# Shaping a minibinder against a YCII-related protein

The starting design is a helical minibinder of 92 residues, set against a YCII-related domain-containing protein from Actinomycetes.

Target sequence: MGTYLVLIYDDETRFADTPPEVMADMHEKHVAFIANNKAAIRGGAQLDTSDTATTIRQTEGGVTVTDGTFLETKEVLGGYYVIEAADYDEALALAKQVPSVYGAVEVWPQREMGPDLQTGQ

Starting binder: FERELIEFALRLGELVKRRAEERARRAGGKERRRAERTAAFLEVMLRRLDEKRDPERAYAFLEYLVEGYGVRDREKRERFERLKREYERARA

Backbone model:
Amino acid sequence: MGTYLVLIYDDETRFADTPPEVMADMHEKHVAFIANNKAAIRGGAQLDTSDTATTIRQTEGGVTVTDGTFLETKEVLGGYYVIEAADYDEALALAKQVPSVYGAVEVWPQREMGPDLQTGQ
Amino acid sequence: FERELIEFALRLGELVKRRAEERARRAGGKERRRAERTAAFLEVMLRRLDEKRDPERAYAFLEYLVEGYGVRDREKRERFERLKREYERARA
Repeated sequence: MGTYLVLIYDDETRFADTPPEVMADMHEKHVAFIANNKAAIRGGAQLDTSDTATTIRQTEGGVTVTDGTFLETKEVLGGYYVIEAADYDEALALAKQVPSVYGAVEVWPQREMGPDLQTGQ
Repeated sequence: FERELIEFALRLGELVKRRAEERARRAGGKERRRAERTAAFLEVMLRRLDEKRDPERAYAFLEYLVEGYGVRDREKRERFERLKREYERARA
């Protein structure tokens, strides 16, 4: 049994020209994914647009704070799930059900902590 | 309770849509466009729920509205929590 992060990326610049029916279909696909896989899903969220992000950077001269995402990419992080699966192949099968409109999803195994560290107070 | 669930989702959705439309009239730039997209999305969801009055669709939409659009009115939250318990019991 392991924990995996499913990161959902999409091209925000195309949303303004996307019919609301497509966005409604997308919403309903996520609802169905959650309902069909409730036992495996530990959490998730839809994030706000990338311009609401703040980048905080530690430098030798101090902390800098700037508006926007750290990476300037065409597809940006827009949401995530935290899932549990028996193995990586099962995590991939779950992630294949996760939709995106114009982008993709990534599956990242969460690093497991040792038993002594996990049982800390 | 299913009729109450569907009717609450429709009324709350209409309220949130009208708030988005009002924000679009006051705002400019990115905020206006975001509010316009929100209103258009909610209109589609309301139409679909009204055309097929499916309790599962109504519950999912109601949860989305309550958690996503700052519905903090105590009466509405308590009503949602009661309907949520009834919905979950019916699906157990």

The binder's second helix lies along a target helix, with Ala40, Phe41, Val44 and Met45 covering a stretch from the target's Pro20 to Glu28. From the binder's third helix, Ala60 meets target Val31 and Tyr64 meets His27. Salt bridges join binder Lys30 to target Asp51, Arg34 to Asp48, Arg48 to Asp25 and Glu28, and Arg57 to Glu28.

All structures and effects on binding here are computed, not measured. Each variant is built from and compared with the best design so far, called the template. Changed residues always belong to the binder, and the residues they contact belong to the target.

## Variant 1

Could Arg34 to Gln, Arg37 to Leu, Arg48 to Glu and Tyr64 to Thr tighten the binder's hold?

No, the predicted hold is far looser, with no reliable placement on the target. Glu48 would put a negative charge beside the target's Asp25 and Glu28, which the arginine pairs with. Repulsion is plausible, though Arg34's salt bridge and Tyr64's ring also go.

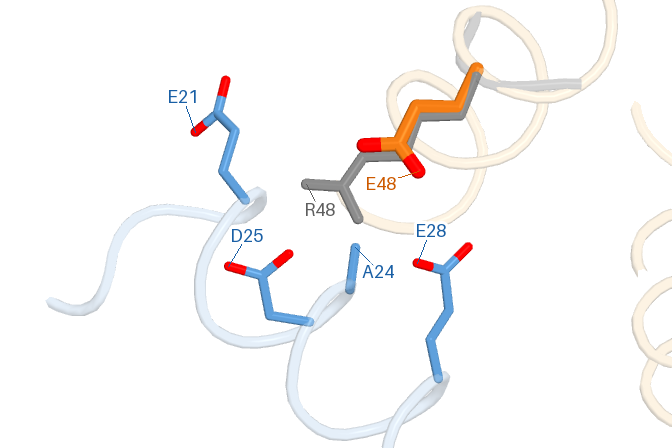
Arg48 to Glu, overlaid on the template's pose near Asp25 and Glu28, with the old side chain gray, the new one orange and target residues blue. Dashes in these pictures mark polar contacts in a single prediction; the description keeps to bonds found in a majority of the models.

## Variant 2

How do Arg34 to Ser, Arg37 to Tyr, Arg57 to Lys and Tyr64 to Ile compare with the template?

They probably underperform it. Tyr37 gains contact with Ala16 and Met23 and a hydrogen bond to Thr18's backbone, while Lys57 and Ile64 keep their predecessors' partners. However, Ser34 gives up the Asp48 salt bridge and binder Met45 loses Glu28. These losses may outweigh the gains.

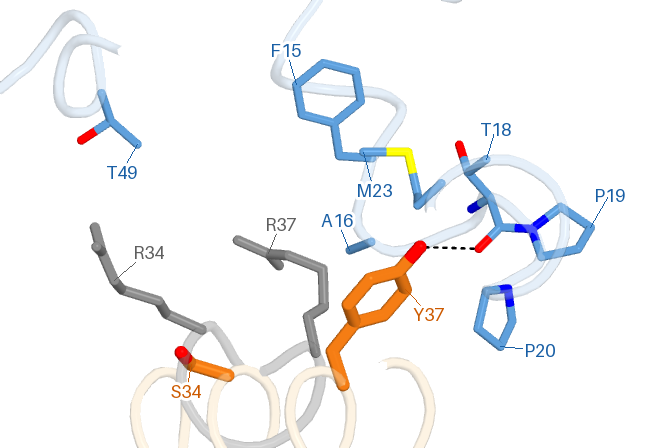
Arg37 to Tyr and Arg34 to Ser, with target Ala16, Thr18, Met23 and Thr49.

## Variant 3

Do Arg37 to Ser, Phe41 to Ser, Arg48 to His and Tyr64 to His weaken or strengthen binding?

They greatly weaken predicted binding, leaving the binder's position uncertain. Serine is too small to replace Phe41's ring against Met23, Ala24 and His27. A short, mostly neutral histidine is also unlikely to reproduce Arg48's salt bridges.

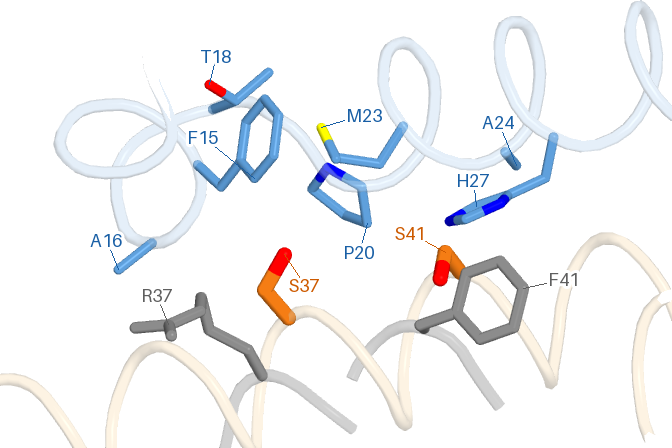
Phe41 to Ser and Arg37 to Ser, near target Phe15, Ala16, Met23 and His27.

## Variant 4

Do Ala40 to Val, Phe41 to Tyr, Met45 to Glu and Ala60 to Val help or harm?

They do heavy predicted harm, and no trustworthy complex emerges. Glu45 would bring an acid next to the target's Glu28, where methionine offers a nonpolar surface. The other changes add bulk at existing contacts, so crowding is another possibility.

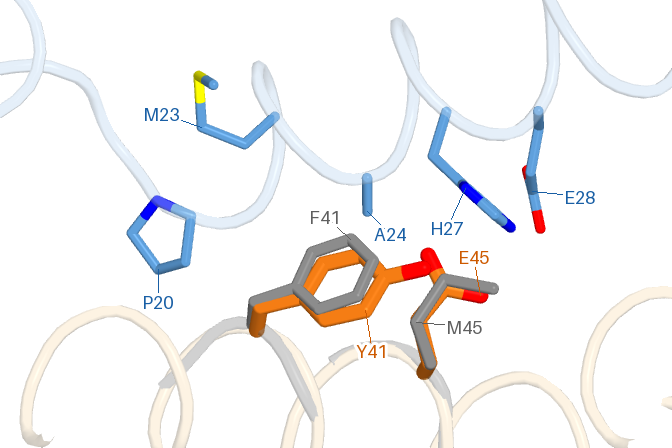
Phe41 to Tyr and Met45 to Glu, overlaid on the template's pose beside Met23, Ala24, His27 and Glu28.

## Variant 5

Could Arg34 to Asn, Phe41 to Ser, Arg48 to Ser and Tyr64 to His give a firmer grip?

No, the modelled grip is much weaker and the binder finds no clear seat. As in variant 3, Phe41's ring and Arg48's charge disappear together, so their separate importance stays unresolved.

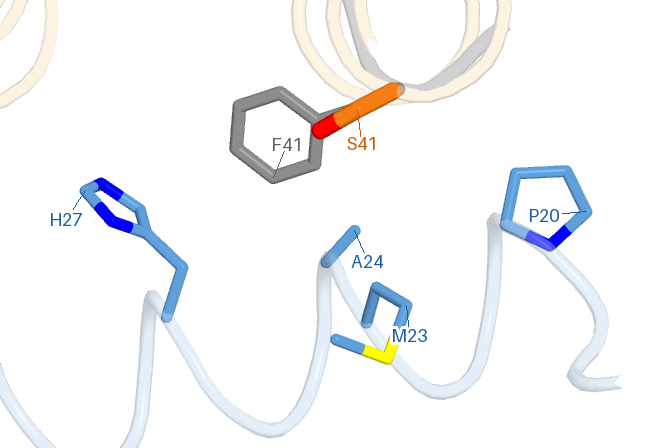
Phe41 to Ser, overlaid on the template's pose by Met23, Ala24 and His27.

## Variant 6

How does the binder fare with Arg3 to Glu and Arg57 to Gln?

It probably matches the template, which stays in place. Position 3, in the first helix, has no lasting target contact either way. Gln57 only brushes Glu28 and Val31, and binder Met45 loses Glu28. Arg57's salt bridge thus looks dispensable, perhaps because Arg48 pairs with the same acid.

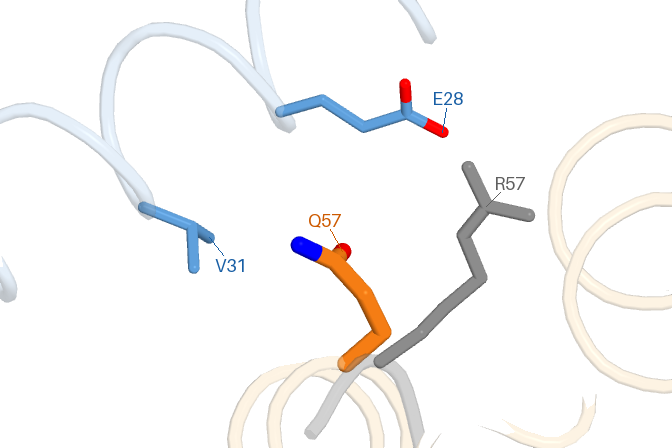
Arg57 to Gln, beside target Glu28 and Val31.

## Variant 7

Do Arg3 to Glu, Arg37 to Gln, Arg57 to Gln and Ala60 to Gly weaken or strengthen binding?

They strengthen predicted binding, and all four enter the new template. Where Arg37 grazes Phe15 and Ala16, Gln37 rests against Phe15 and hydrogen-bonds to its backbone. Gly60 lightly touches Val31 and Ala35, and the binder shifts.

Comparison with variant 6 points to positions 37 and 60, singly or together. The amide suits a backbone partner, and losing Ala60's methyl may let the third helix settle differently.

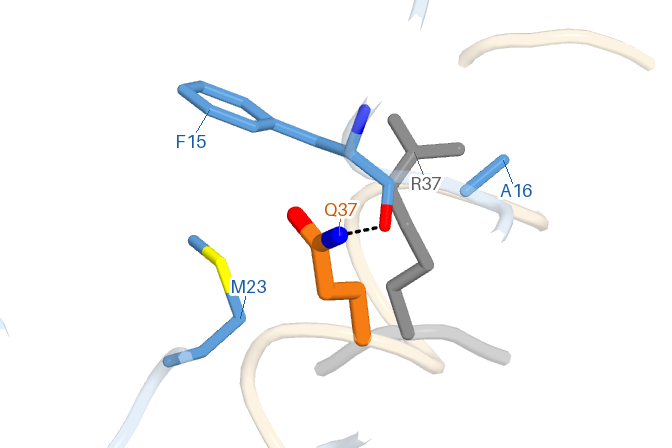
Arg37 to Gln, with target Phe15, Ala16 and Met23.

## Variant 8

Do Gln37 to Met, Glu56 to Arg, Phe61 to Pro and Glu88 to Leu help or harm?

They harm predicted binding severely. Met37 lies against Phe15 and Ala16 but loses the backbone hydrogen bond. Pro61 trades Val31 for His27, and proline may disrupt the third helix. Leu88 loses a faint touch on Lys38. Arg56's firmer contact with Ala35 and a new salt bridge from binder Lys52 to Glu28 do not compensate.

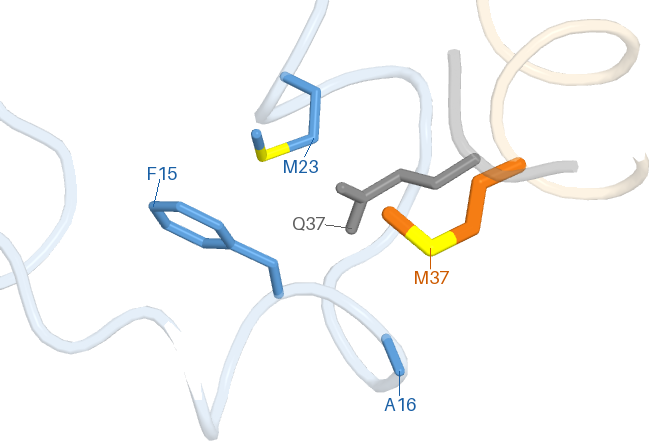
Gln37 to Met, with target Phe15, Ala16 and Met23.

## Variant 9

Could Gly60 to Leu and Glu88 to Pro tighten the hold?

No, a far looser hold is predicted. Leu60 presses on Val31, but binder Met45 loses Glu28, so the added bulk may disturb the fit. Pro88 leaves Lys38 and could also destabilize the fourth helix.

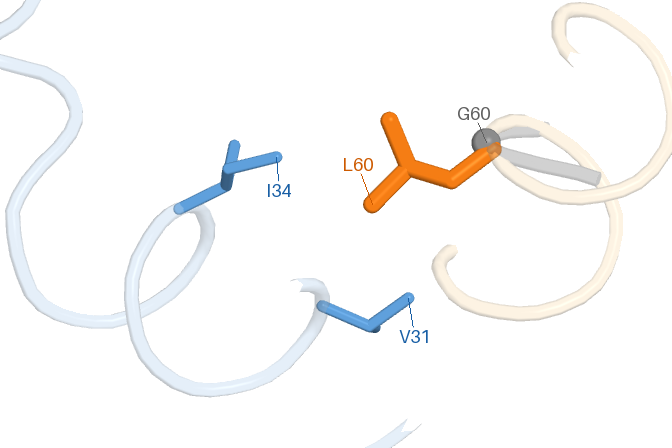
Gly60 to Leu near target Val31 and Ile34, with the old binder overlaid on the new pose.

## Variant 10

How do Gln37 to Met and Gly60 to Gln measure up against the template?

They probably fall short. Met37 again lacks the hydrogen bond to Phe15, while Gln60 leans on Val31 and the binder moves. Both positions implicated in variant 7 change, so either could account for the decline.

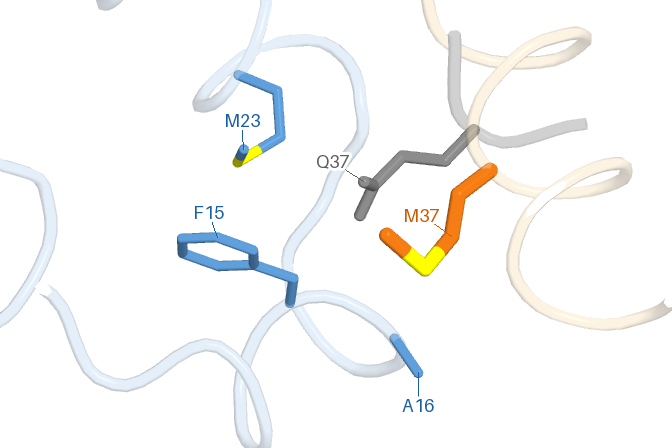
Gln37 to Met, beside target Phe15, Ala16 and Met23.

## Variant 11

Do Met45 to Ile and Phe61 to Val weaken or strengthen binding?

Neither: predicted binding is steady, and the template stands. Ile45 covers Ala24, His27 and Glu28 as methionine does. Val61 gives up Val31 and only skims His27. Position 45 seems to accept another hydrophobic shape, and Phe61's ring appears unnecessary.

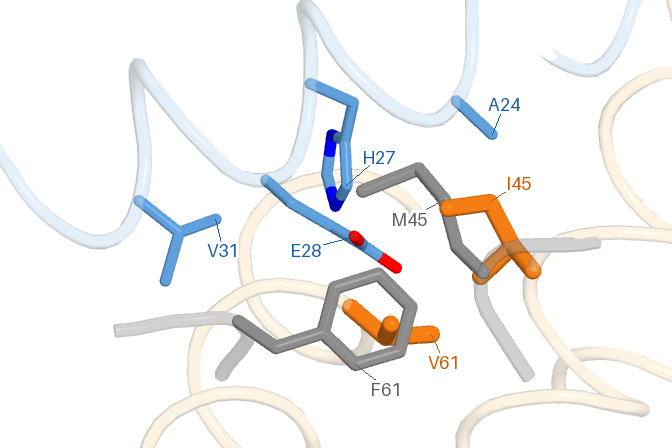
Met45 to Ile and Phe61 to Val, with target Ala24, His27, Glu28 and Val31.

## Variant 12

Do Arg34 to Asp, Phe41 to Ile, Gly60 to Ala and Phe61 to Arg help or harm?

They harm predicted binding. Asp34 loses the arginine's contact with Thr49, which binder Lys30 picks up as the binder shifts. Ile41 and Ala60 keep the same partners, and Arg61 exchanges Val31 for a salt bridge with Glu28. These contacts offer no clear explanation.

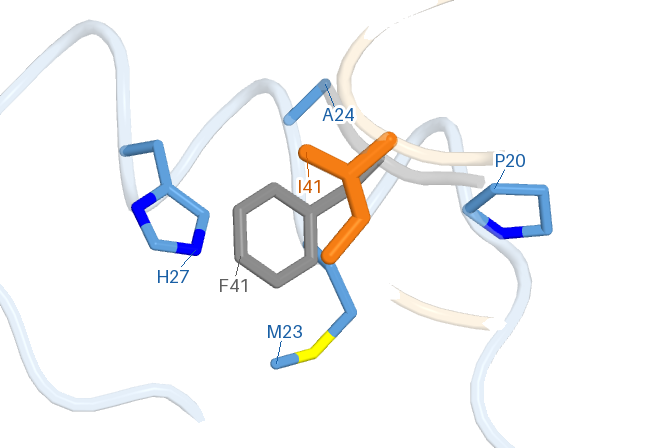
Phe41 to Ile, against target Met23, Ala24 and His27.

## Variant 13

Could Gln37 to Glu, Ala40 to Asn, Val44 to Leu and Gly68 to Gln give a firmer grip?

No, the computed grip is far weaker, with no dependable binding position. Ala40 and Val44 both sit against Pro20, where larger side chains may not fit. Glu37 cannot donate glutamine's hydrogen bond, and Gln68 adds bulk near Gln46.

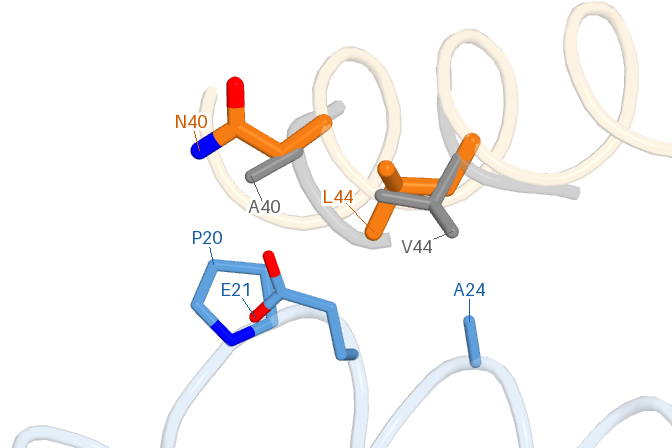
Val44 to Leu and Ala40 to Asn, by target Pro20, Glu21 and Ala24.

## Variant 14

How does the binder fare with Val44 to Arg and Tyr64 to Phe?

It probably does far worse, as no convincing arrangement is found. A long, charged arginine may be unable to occupy valine's place among Pro20, Glu21 and Ala24, despite the nearby acid. Phe64 also lacks the hydroxyl with which the template's tyrosine can hydrogen-bond to His27.

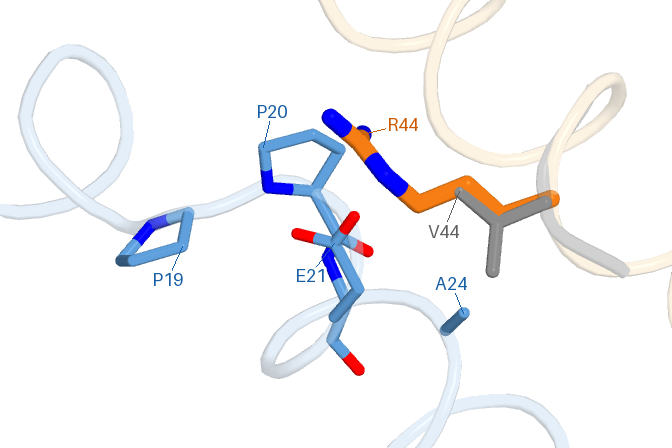
Val44 to Arg, overlaid on the template's pose near Pro20, Glu21 and Ala24.

## Variant 15

Do Arg33 to Lys and Tyr64 to Trp weaken or strengthen binding?

They strengthen predicted binding, and both pass into the template. Trp64 stays against His27, giving up tyrosine's hydrogen bond to it and the Val31 contact, but gains a hydrogen bond to Gln46 on a target strand. Its broad ring and NH donor suit this double role. Position 33 makes no persistent contact, so tryptophan is the likelier cause, though it is not tested alone.

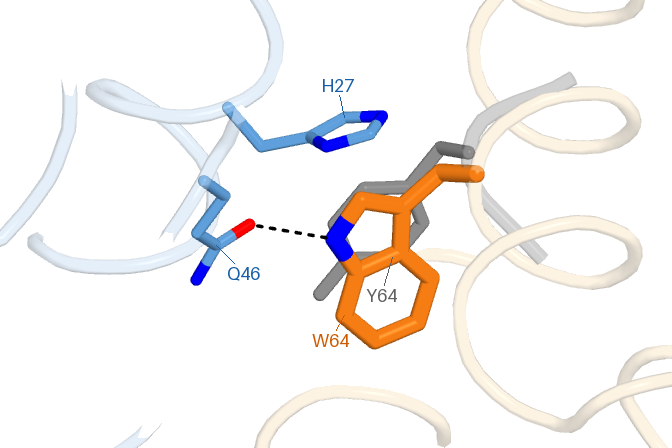
Tyr64 to Trp with target His27 and Gln46, the old binder overlaid on the new pose.

## Variant 16

Do Val44 to Asn and Gln57 to Ile help or harm?

They do great predicted harm, and the binder has no credible placement. Asn44 puts a polar group, poorly suited to helices, against Pro20 and Ala24. The template's Gln57 now hydrogen-bonds to Glu28's backbone, which isoleucine's side chain cannot do. Either change may matter.

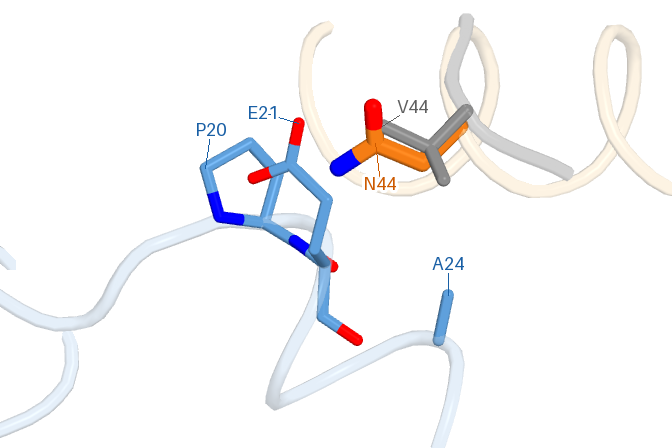
Val44 to Asn, overlaid on the template's pose beside Pro20, Glu21 and Ala24.

## The resulting design

Variant 15 is the best overall, with a confidently modelled interface and far better predicted binding than the start. It carries Arg3 to Glu, Arg33 to Lys, Arg37 to Gln, Arg57 to Gln, Ala60 to Gly and Tyr64 to Trp.

Final binder: FEEELIEFALRLGELVKRRAEERARRAGGKERKRAEQTAAFLEVMLRRLDEKRDPEQAYGFLEWLVEGYGVRDREKRERFERLKREYERARA

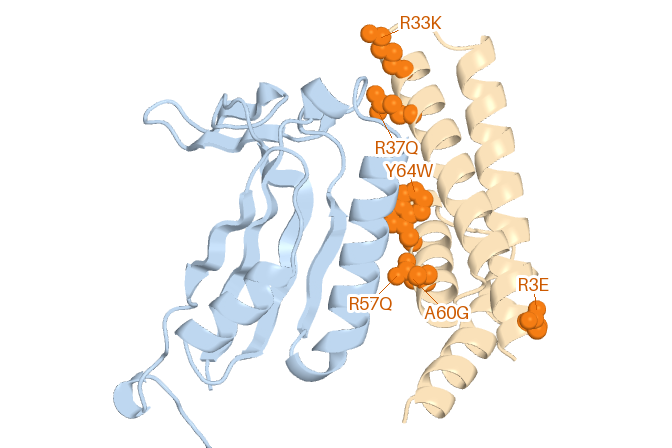
The final complex, with the target pale blue, the binder pale orange and side chains differing from the start as orange spheres.

## What this target wants

Because changes come in groups, these preferences are inferences. On the binder's second helix, the predictions favor a nonpolar face: small Ala40 against Pro20, aromatic Phe41 over Met23, Ala24 and His27, compact Val44, and methionine or isoleucine at 45. Positive Arg48 complements the target's Asp25 and Glu28. Glutamine is favored at 37, although in the final model it rests on Ala16 without its earlier hydrogen bond.

On the third helix, they favor Trp64 spanning His27 and Gln46, glycine at 60, and Gln57 bonding to Glu28's backbone, with Glu56 resting against Ala35.

They argue against acids at binder positions 45 and 48, serine at 41, larger or polar residues at 40 and 44, bulk at 60, and prolines within the helices.